Researcher: A leucine in a hydrophobic patch, with phenylalanines for company, marks this site on 3-oxoacyl-ACP synthase from Lewinellaceae.

The target is: MELTKTQKELKAAIVQQLLKMKQDSLDNIMQMQKMDNQEAKKEMEDGMNMFETGKVDQARNRVTARSGVADALAEDIRILNGIDTIEPTEEIQLGDVIHTDQGKFFVACASDAFEIDGETYQGISTDSPLFRALLGKHDGDTVSINGNEFTLKKSF

The starting minibinder, our first incumbent, is: SELEFAIGFFSPREVELARRNAERILALPPEERERELEERLREAYGPGGMDAQMRLAFLLVKSALSQ

A model of the two together, with the target as the first chain:
Amino acid sequence: MELTKTQKELKAAIVQQLLKMKQDSLDNIMQMQKMDNQEAKKEMEDGMNMFETGKVDQARNRVTARSGVADALAEDIRILNGIDTIEPTEEIQLGDVIHTDQGKFFVACASDAFEIDGETYQGISTDSPLFRALLGKHDGDTVSINGNEFTLKKSF
Amino acid sequence: SELEFAIGFFSPREVELARRNAERILALPPEERERELEERLREAYGPGGMDAQMRLAFLLVKSALSQ
Repeated sequence: MELTKTQKELKAAIVQQLLKMKQDSLDNIMQMQKMDNQEAKKEMEDGMNMFETGKVDQARNRVTARSGVADALAEDIRILNGIDTIEPTEEIQLGDVIHTDQGKFFVACASDAFEIDGETYQGISTDSPLFRALLGKHDGDTVSINGNEFTLKKSF
Repeated sequence: SELEFAIGFFSPREVELARRNAERILALPPEERERELEERLREAYGPGGMDAQMRLAFLLVKSALSQ
């Protein structure tokens, strides 16, 4: 399948927007991790005894949970940086834009909605139920995900 | 529902991570839980937005508290 110049420019804009969103999110998570570490340190410094270690444990649990999110964000960024090396195929794949009656999606990693030139897009992962349901489908086909129906209109 | 619609966009690993985060928040004492939720809301409407993974966790918490 050949991409038009406009489609190539759209994909590049989407990738750059997603990279910005993911990097901003990673920066935010690192900021919150820093605050949680300071809270745990403060609780220990405030004369904490053995009977009050629960607050330190809760703060450390938040740090651990945010480390997992940070790792996922780093993986998302790695995926996004690799998209320009993907060769086109006839099948829906990583790096595709998908139009449905329920919205427009970009196959890379899950994201909040964003706009490119007034059109709203949302990232989805290749392991997502929506992407996996759309594998092997053609324009006009309908899939059902958690009680929500999506009709495939176009992909590139 | 908003939750069931959103889940369809995430991998099973991402959903599991969000569930662990939601369970952690739900296990917090009420005042700490309220503070955590307020921080998530501020992030959602602030510069940079909320990470989609943490937004899914927030939706899971809201769903559990509505039941």

Modeller: Every structure and outcome here is computed, with nothing measured in an assay.

Researcher: Is the G8D+E32M+A52L mutant predicted to bind more tightly than the incumbent?

Modeller: No, less tightly, and it cannot be placed reliably. In the incumbent, G8 in helix 1 makes a backbone hydrogen bond with target L130, E32 grazes target Q58, and A52 rests on target S111. Aspartate may suit the hydrophobic patch poorly, but no mutation is isolated.

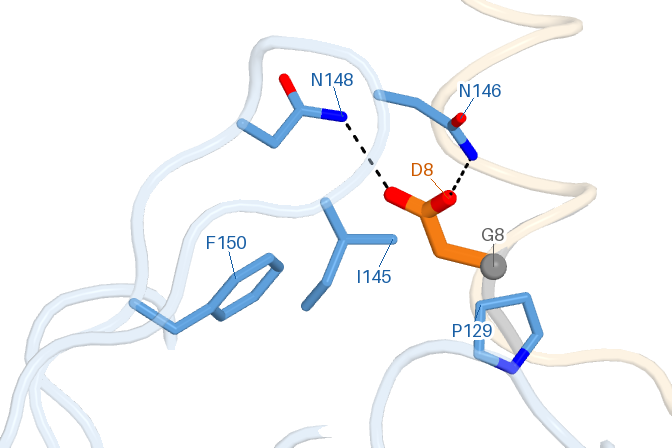
G8D, with the old side chain gray, the new one orange, and target residues including P129, I145 and F150 blue. Throughout, dashed lines are the polar contacts of just the one model drawn; only those that persist from model to model count as bonds in the text.

Researcher: Is S11E+L17F+E43R expected to be worse at binding?

Modeller: Yes, far worse, with no dependable pose. Binder loop residue S11 hydrogen-bonds through its backbone to target S125 and lies against target D127, which might repel a glutamate. Binder L17, in helix 2, sits on target G68 and V69, while E43 skims target M32.

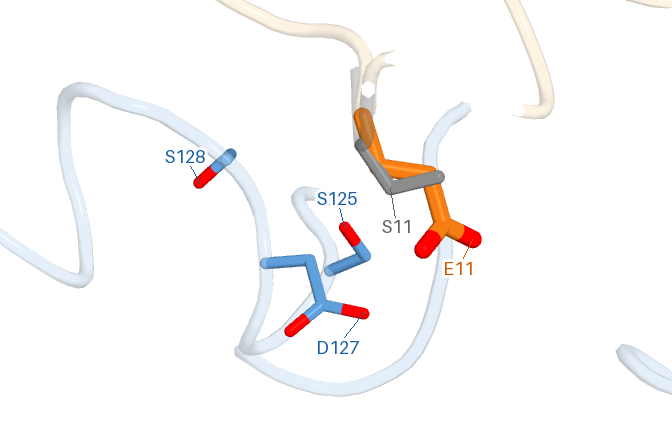
S11E beside target S125, D127 and S128.

Researcher: Would F10W+E39A+G49N be a predicted gain or loss?

Modeller: A large loss, leaving the pose uncertain. Binder F10 leans on target A110, while E39 and G49 brush target R66 and S25, respectively. Enlarging loop residues F10 and G49 may cause crowding.

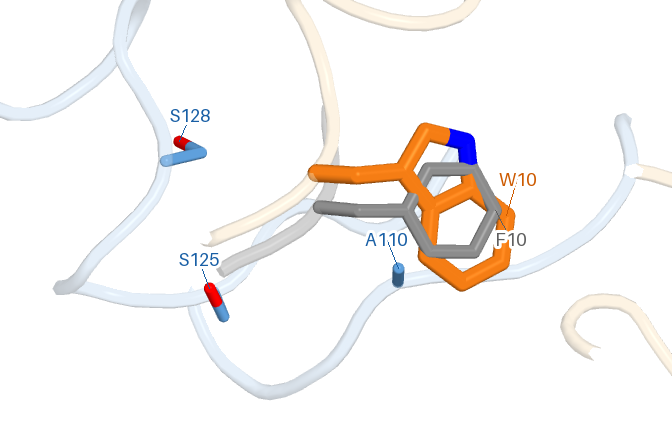
F10W with target A110, S125 and S128.

Researcher: Is F5T modelled as a poorer binder?

Modeller: No, about equivalent, so the incumbent stays. In helix 1, binder F5 lies against target N148 and F150, whereas threonine only just reaches N148. The ring therefore seems dispensable.

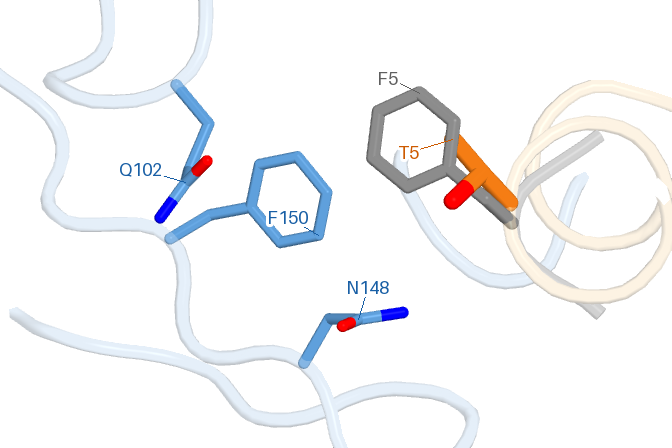
F5T with target Q102, N148 and F150.

Researcher: What is your verdict on F9W+S11L+E32S: help, hindrance or neither?

Modeller: A major predicted hindrance, with no reliable placement. Binder F9, in helix 1, nestles among target F105, Q122, I124, L130 and F150. Tryptophan may overfill that largely hydrophobic pocket, though leucine at position 11 could also sit badly by target D127.

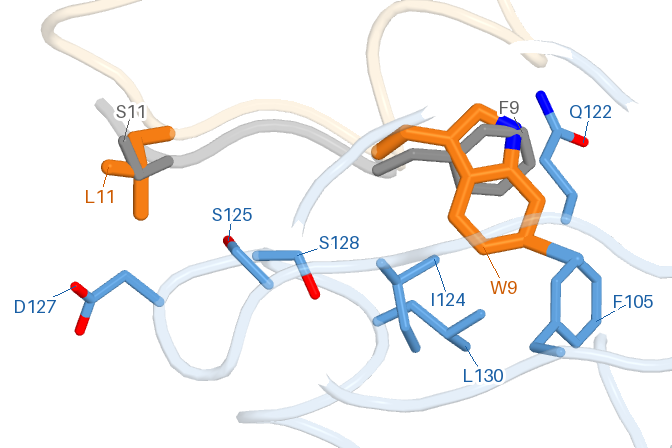
F9W+S11L with target residues including F105, I124, D127 and L130.

Researcher: What does L17G+E36V+D51V do to predicted affinity?

Modeller: Lowers it, and the new contacts are uncertain. Glycine removes the side chain covering target G68 and V69 and may loosen helix 2. The valines replace binder acids, E36 near target R62 and loop residue D51 against target L73.

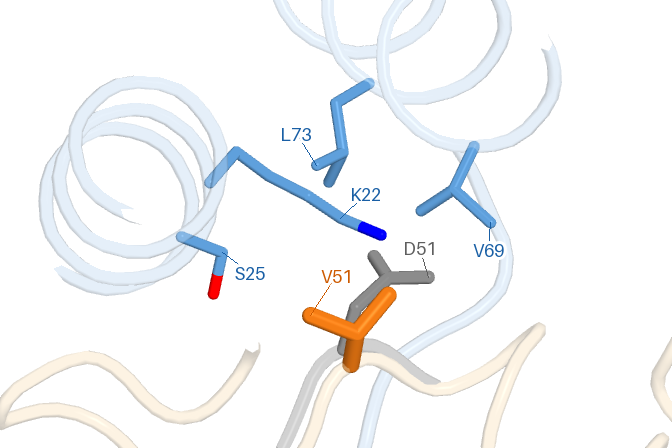
D51V with target K22, S25, V69 and L73.

Researcher: Does F9W+F10L+P29V bind more tightly in the predictions?

Modeller: No, far less tightly, without a settled pose. Binder loop residue P29 has no lasting target contact, so suspicion falls on the larger ring in the pocket and the missing ring at target A110.

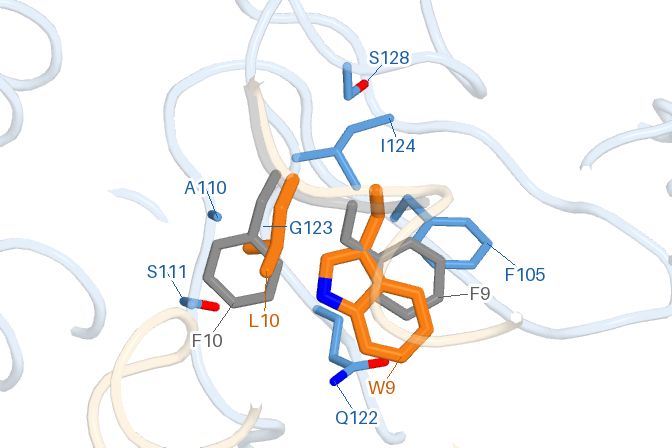
F9W+F10L with target residues including F105, A110, Q122 and I124.

Researcher: Is L17S+E39Y+R55K computed to bind worse?

Modeller: Yes, worse, and its placement is unclear. Serine plausibly gives up leucine's hydrophobic fit against target V69. Binder E39 and R55 only graze target R66 and D112, respectively, but their mutations could also contribute.

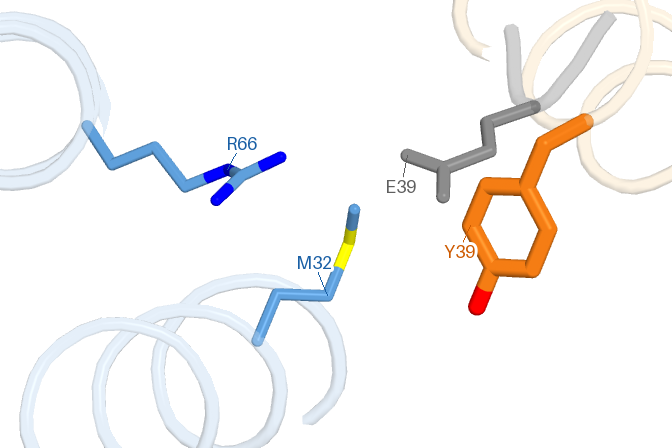
E39Y with target M32 and R66.

Researcher: Would E4A+F9Y+L28P be a gain or a loss?

Modeller: A large predicted loss, with no trustworthy pose. Tyrosine may bury an unpartnered hydroxyl in the pocket. Binder E4 bonds to target N146 through its backbone, which alanine could also do. Binder L28 makes no steady contact, though proline could distort its loop.

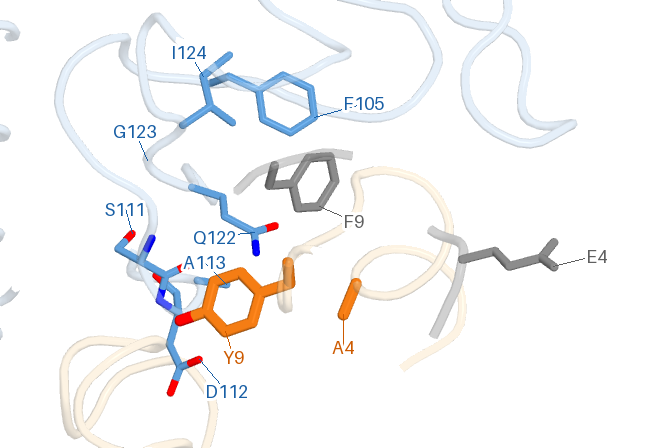
F9Y+E4A, laid onto the incumbent's pose, with target residues including F105, Q122 and I124.

Researcher: Is F10A+L17F+E32T expected to be a poorer binder?

Modeller: Yes, much poorer, and its pose is unresolved. Alanine removes the ring against target A110, while phenylalanine may be too bulky against the target helix at G68. Their effects cannot be separated from each other or from E32T.

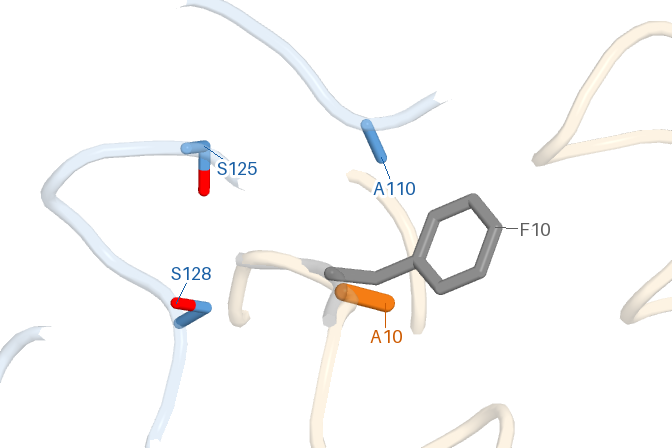
F10A with target A110, S125 and S128.

Researcher: Is E4Q+F10I+R24H a help, a hindrance or neither?

Modeller: A predicted hindrance, again without a dependable pose. Binder R24 reaches from helix 2 to target N61 and A65. Histidine may fall short, and branched isoleucine may substitute poorly for the ring at target A110.

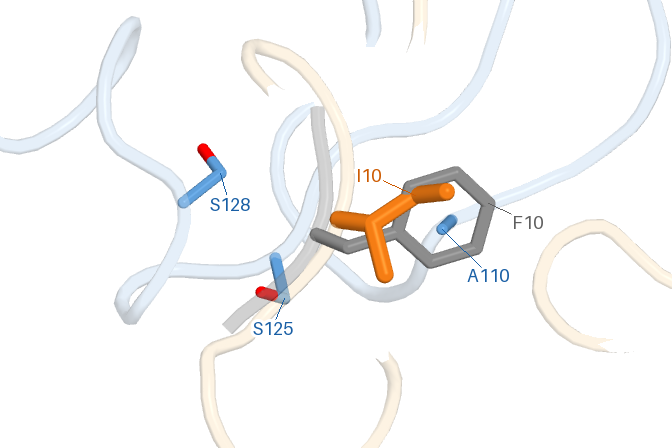
F10I with target A110, S125 and S128.

Researcher: What does M54Q do to computed affinity?

Modeller: Raises it, making this mutant the incumbent. In helix 4, glutamine keeps methionine's contact with target V69 and adds target I29. Binder R55 settles against target D112, and the G48 backbone bonds to target S25, although binder S11 loses its bond to target S125 and D51 nears the like-charged target D76. The mutation stands alone, so it earns the credit, perhaps because a long, polar-tipped side chain slightly reseats the binder.

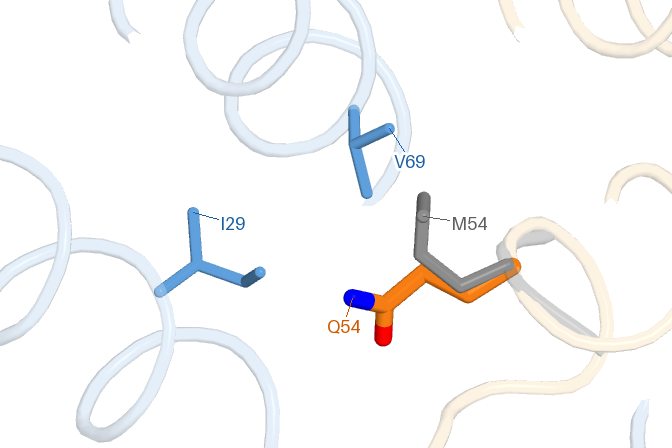
M54Q with target I29 and V69.

Researcher: Is F5N+F10Y+E43T predicted to bind more tightly than this incumbent?

Modeller: No, less tightly. Binder N5 trades packing for a hydrogen bond to target N148, and Y10 still meets target A110. In helix 3, T43 keeps target M32 but loses glutamate's salt bridge to target R66. Backbone bonds from binder F9 to target S125 and from G48 to target S25 also vanish. These losses may outweigh new salt bridges from binder E36 and E39 to target R62 and R66.

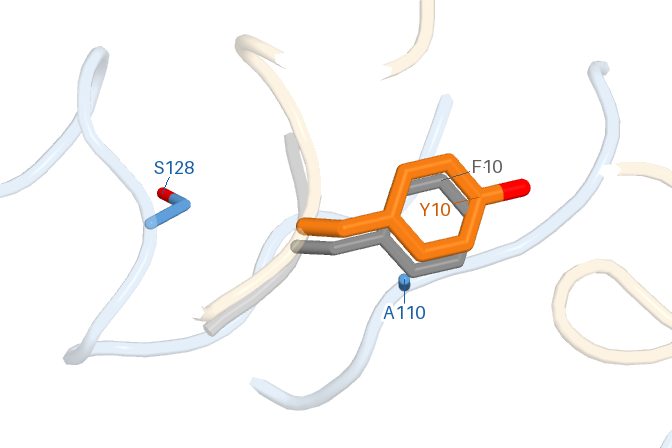
F10Y with target A110 and S128.

Researcher: Is F5R+G8L+P47L modelled as worse at binding?

Modeller: No, it is better, and becomes the incumbent. Binder L8 keeps the backbone bond to target L130 and adds packing against target I145, N148 and F150, plausibly covering surface that glycine leaves bare. Binder R5 touches target F150 and hydrogen-bonds to the backbone of target Q102, while L47, like proline, just skims target N28. Backbone bonds to target N146 and S25 are lost. The credit belongs to the combination.

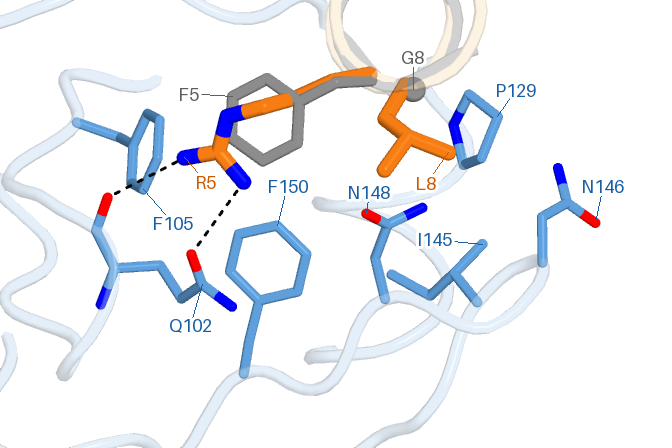
G8L+F5R with target residues including Q102, I145, N148 and F150.

Researcher: Would L8A+E32R+E43Q be a gain or a loss?

Modeller: A predicted loss. Binder A8 retains target L130 and I145 but no longer reaches N148 or F150, while R32 and Q43 keep their predecessors' contacts. Elsewhere, binder Q54 leaves target I29, although E4 regains target N146 and F9 regains target F150. Leucine's bulk probably matters, but the charge changes could too.

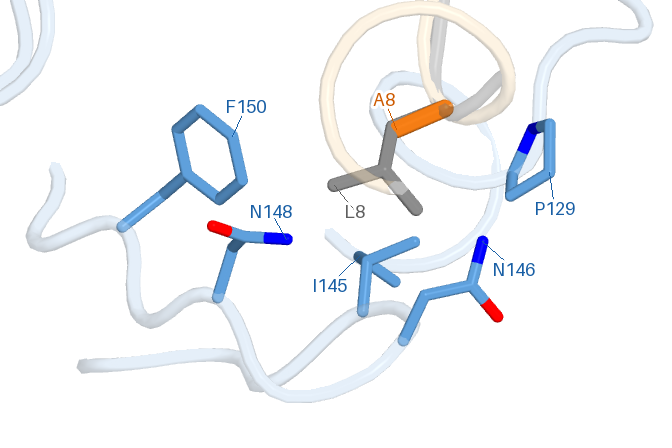
L8A with target residues including I145, N148 and F150.

Researcher: Is E39R+L41M+Q53V predicted to be a poorer binder?

Modeller: No, a far better one, and it is carried forward. In helix 3, binder E39 only brushes target M32 and R66, whereas R39 forms a salt bridge with target D36 and lies along target R62 despite their like charges. Binder E36 also pairs with R62, possibly easing that repulsion, and N21 bonds to the backbone of target A65. Binder M41, like leucine, has no steady contact, and V53 touches target V69 less than glutamine does. Arginine is the likeliest contributor, but no mutant isolates it.

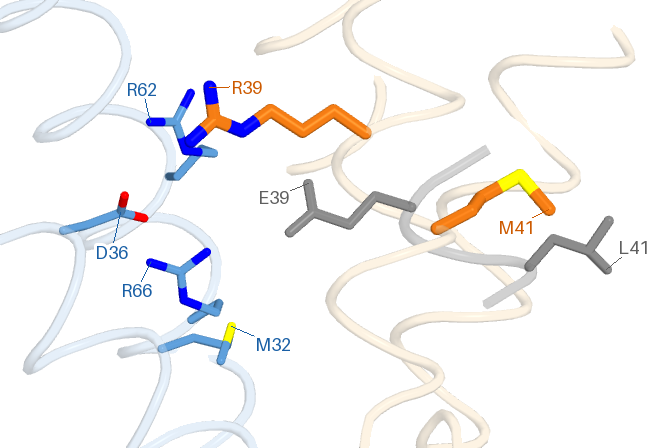
E39R+L41M with target M32, D36, R62 and R66.

Researcher: Which design is best overall?

Modeller: The one carrying F5R+G8L+E39R+L41M+P47L+Q53V+M54Q, predicted to bind far better than the start: SELERAILFFSPREVELARRNAERILALPPEERERELERRMREAYGLGGMDAVQRLAFLLVKSALSQ

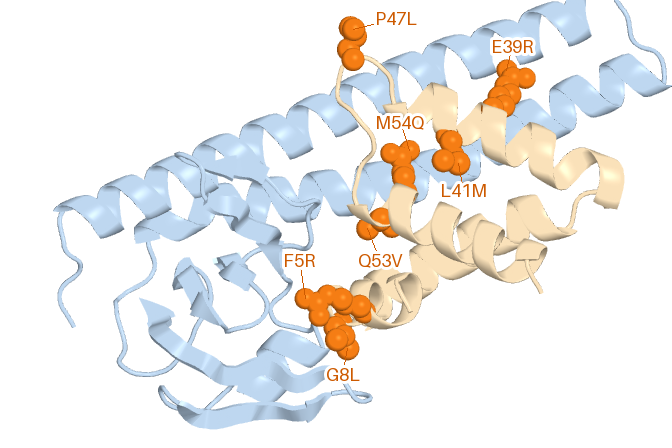
The final complex, with the target pale blue, the binder pale orange, and side chains differing from the start as orange spheres.

Researcher: What does this target want from a binder?

Modeller: The predictions favor hydrophobic anchors: binder F9 in the pocket around target L130, leucine at 8 against target I145 and F150, F10 on target A110, and L17 on target G68 and V69. They also favor glutamine at binder 54 and complementary charges, with binder R39, E36, E43 and R55 meeting target D36, R62, R66 and D112, respectively. Binder position 5 tolerates polar side chains.

They argue against enlarging F9, replacing F10, S11 or L17, or putting aspartate or alanine at 8, though each warning rests on mutants carrying several mutations.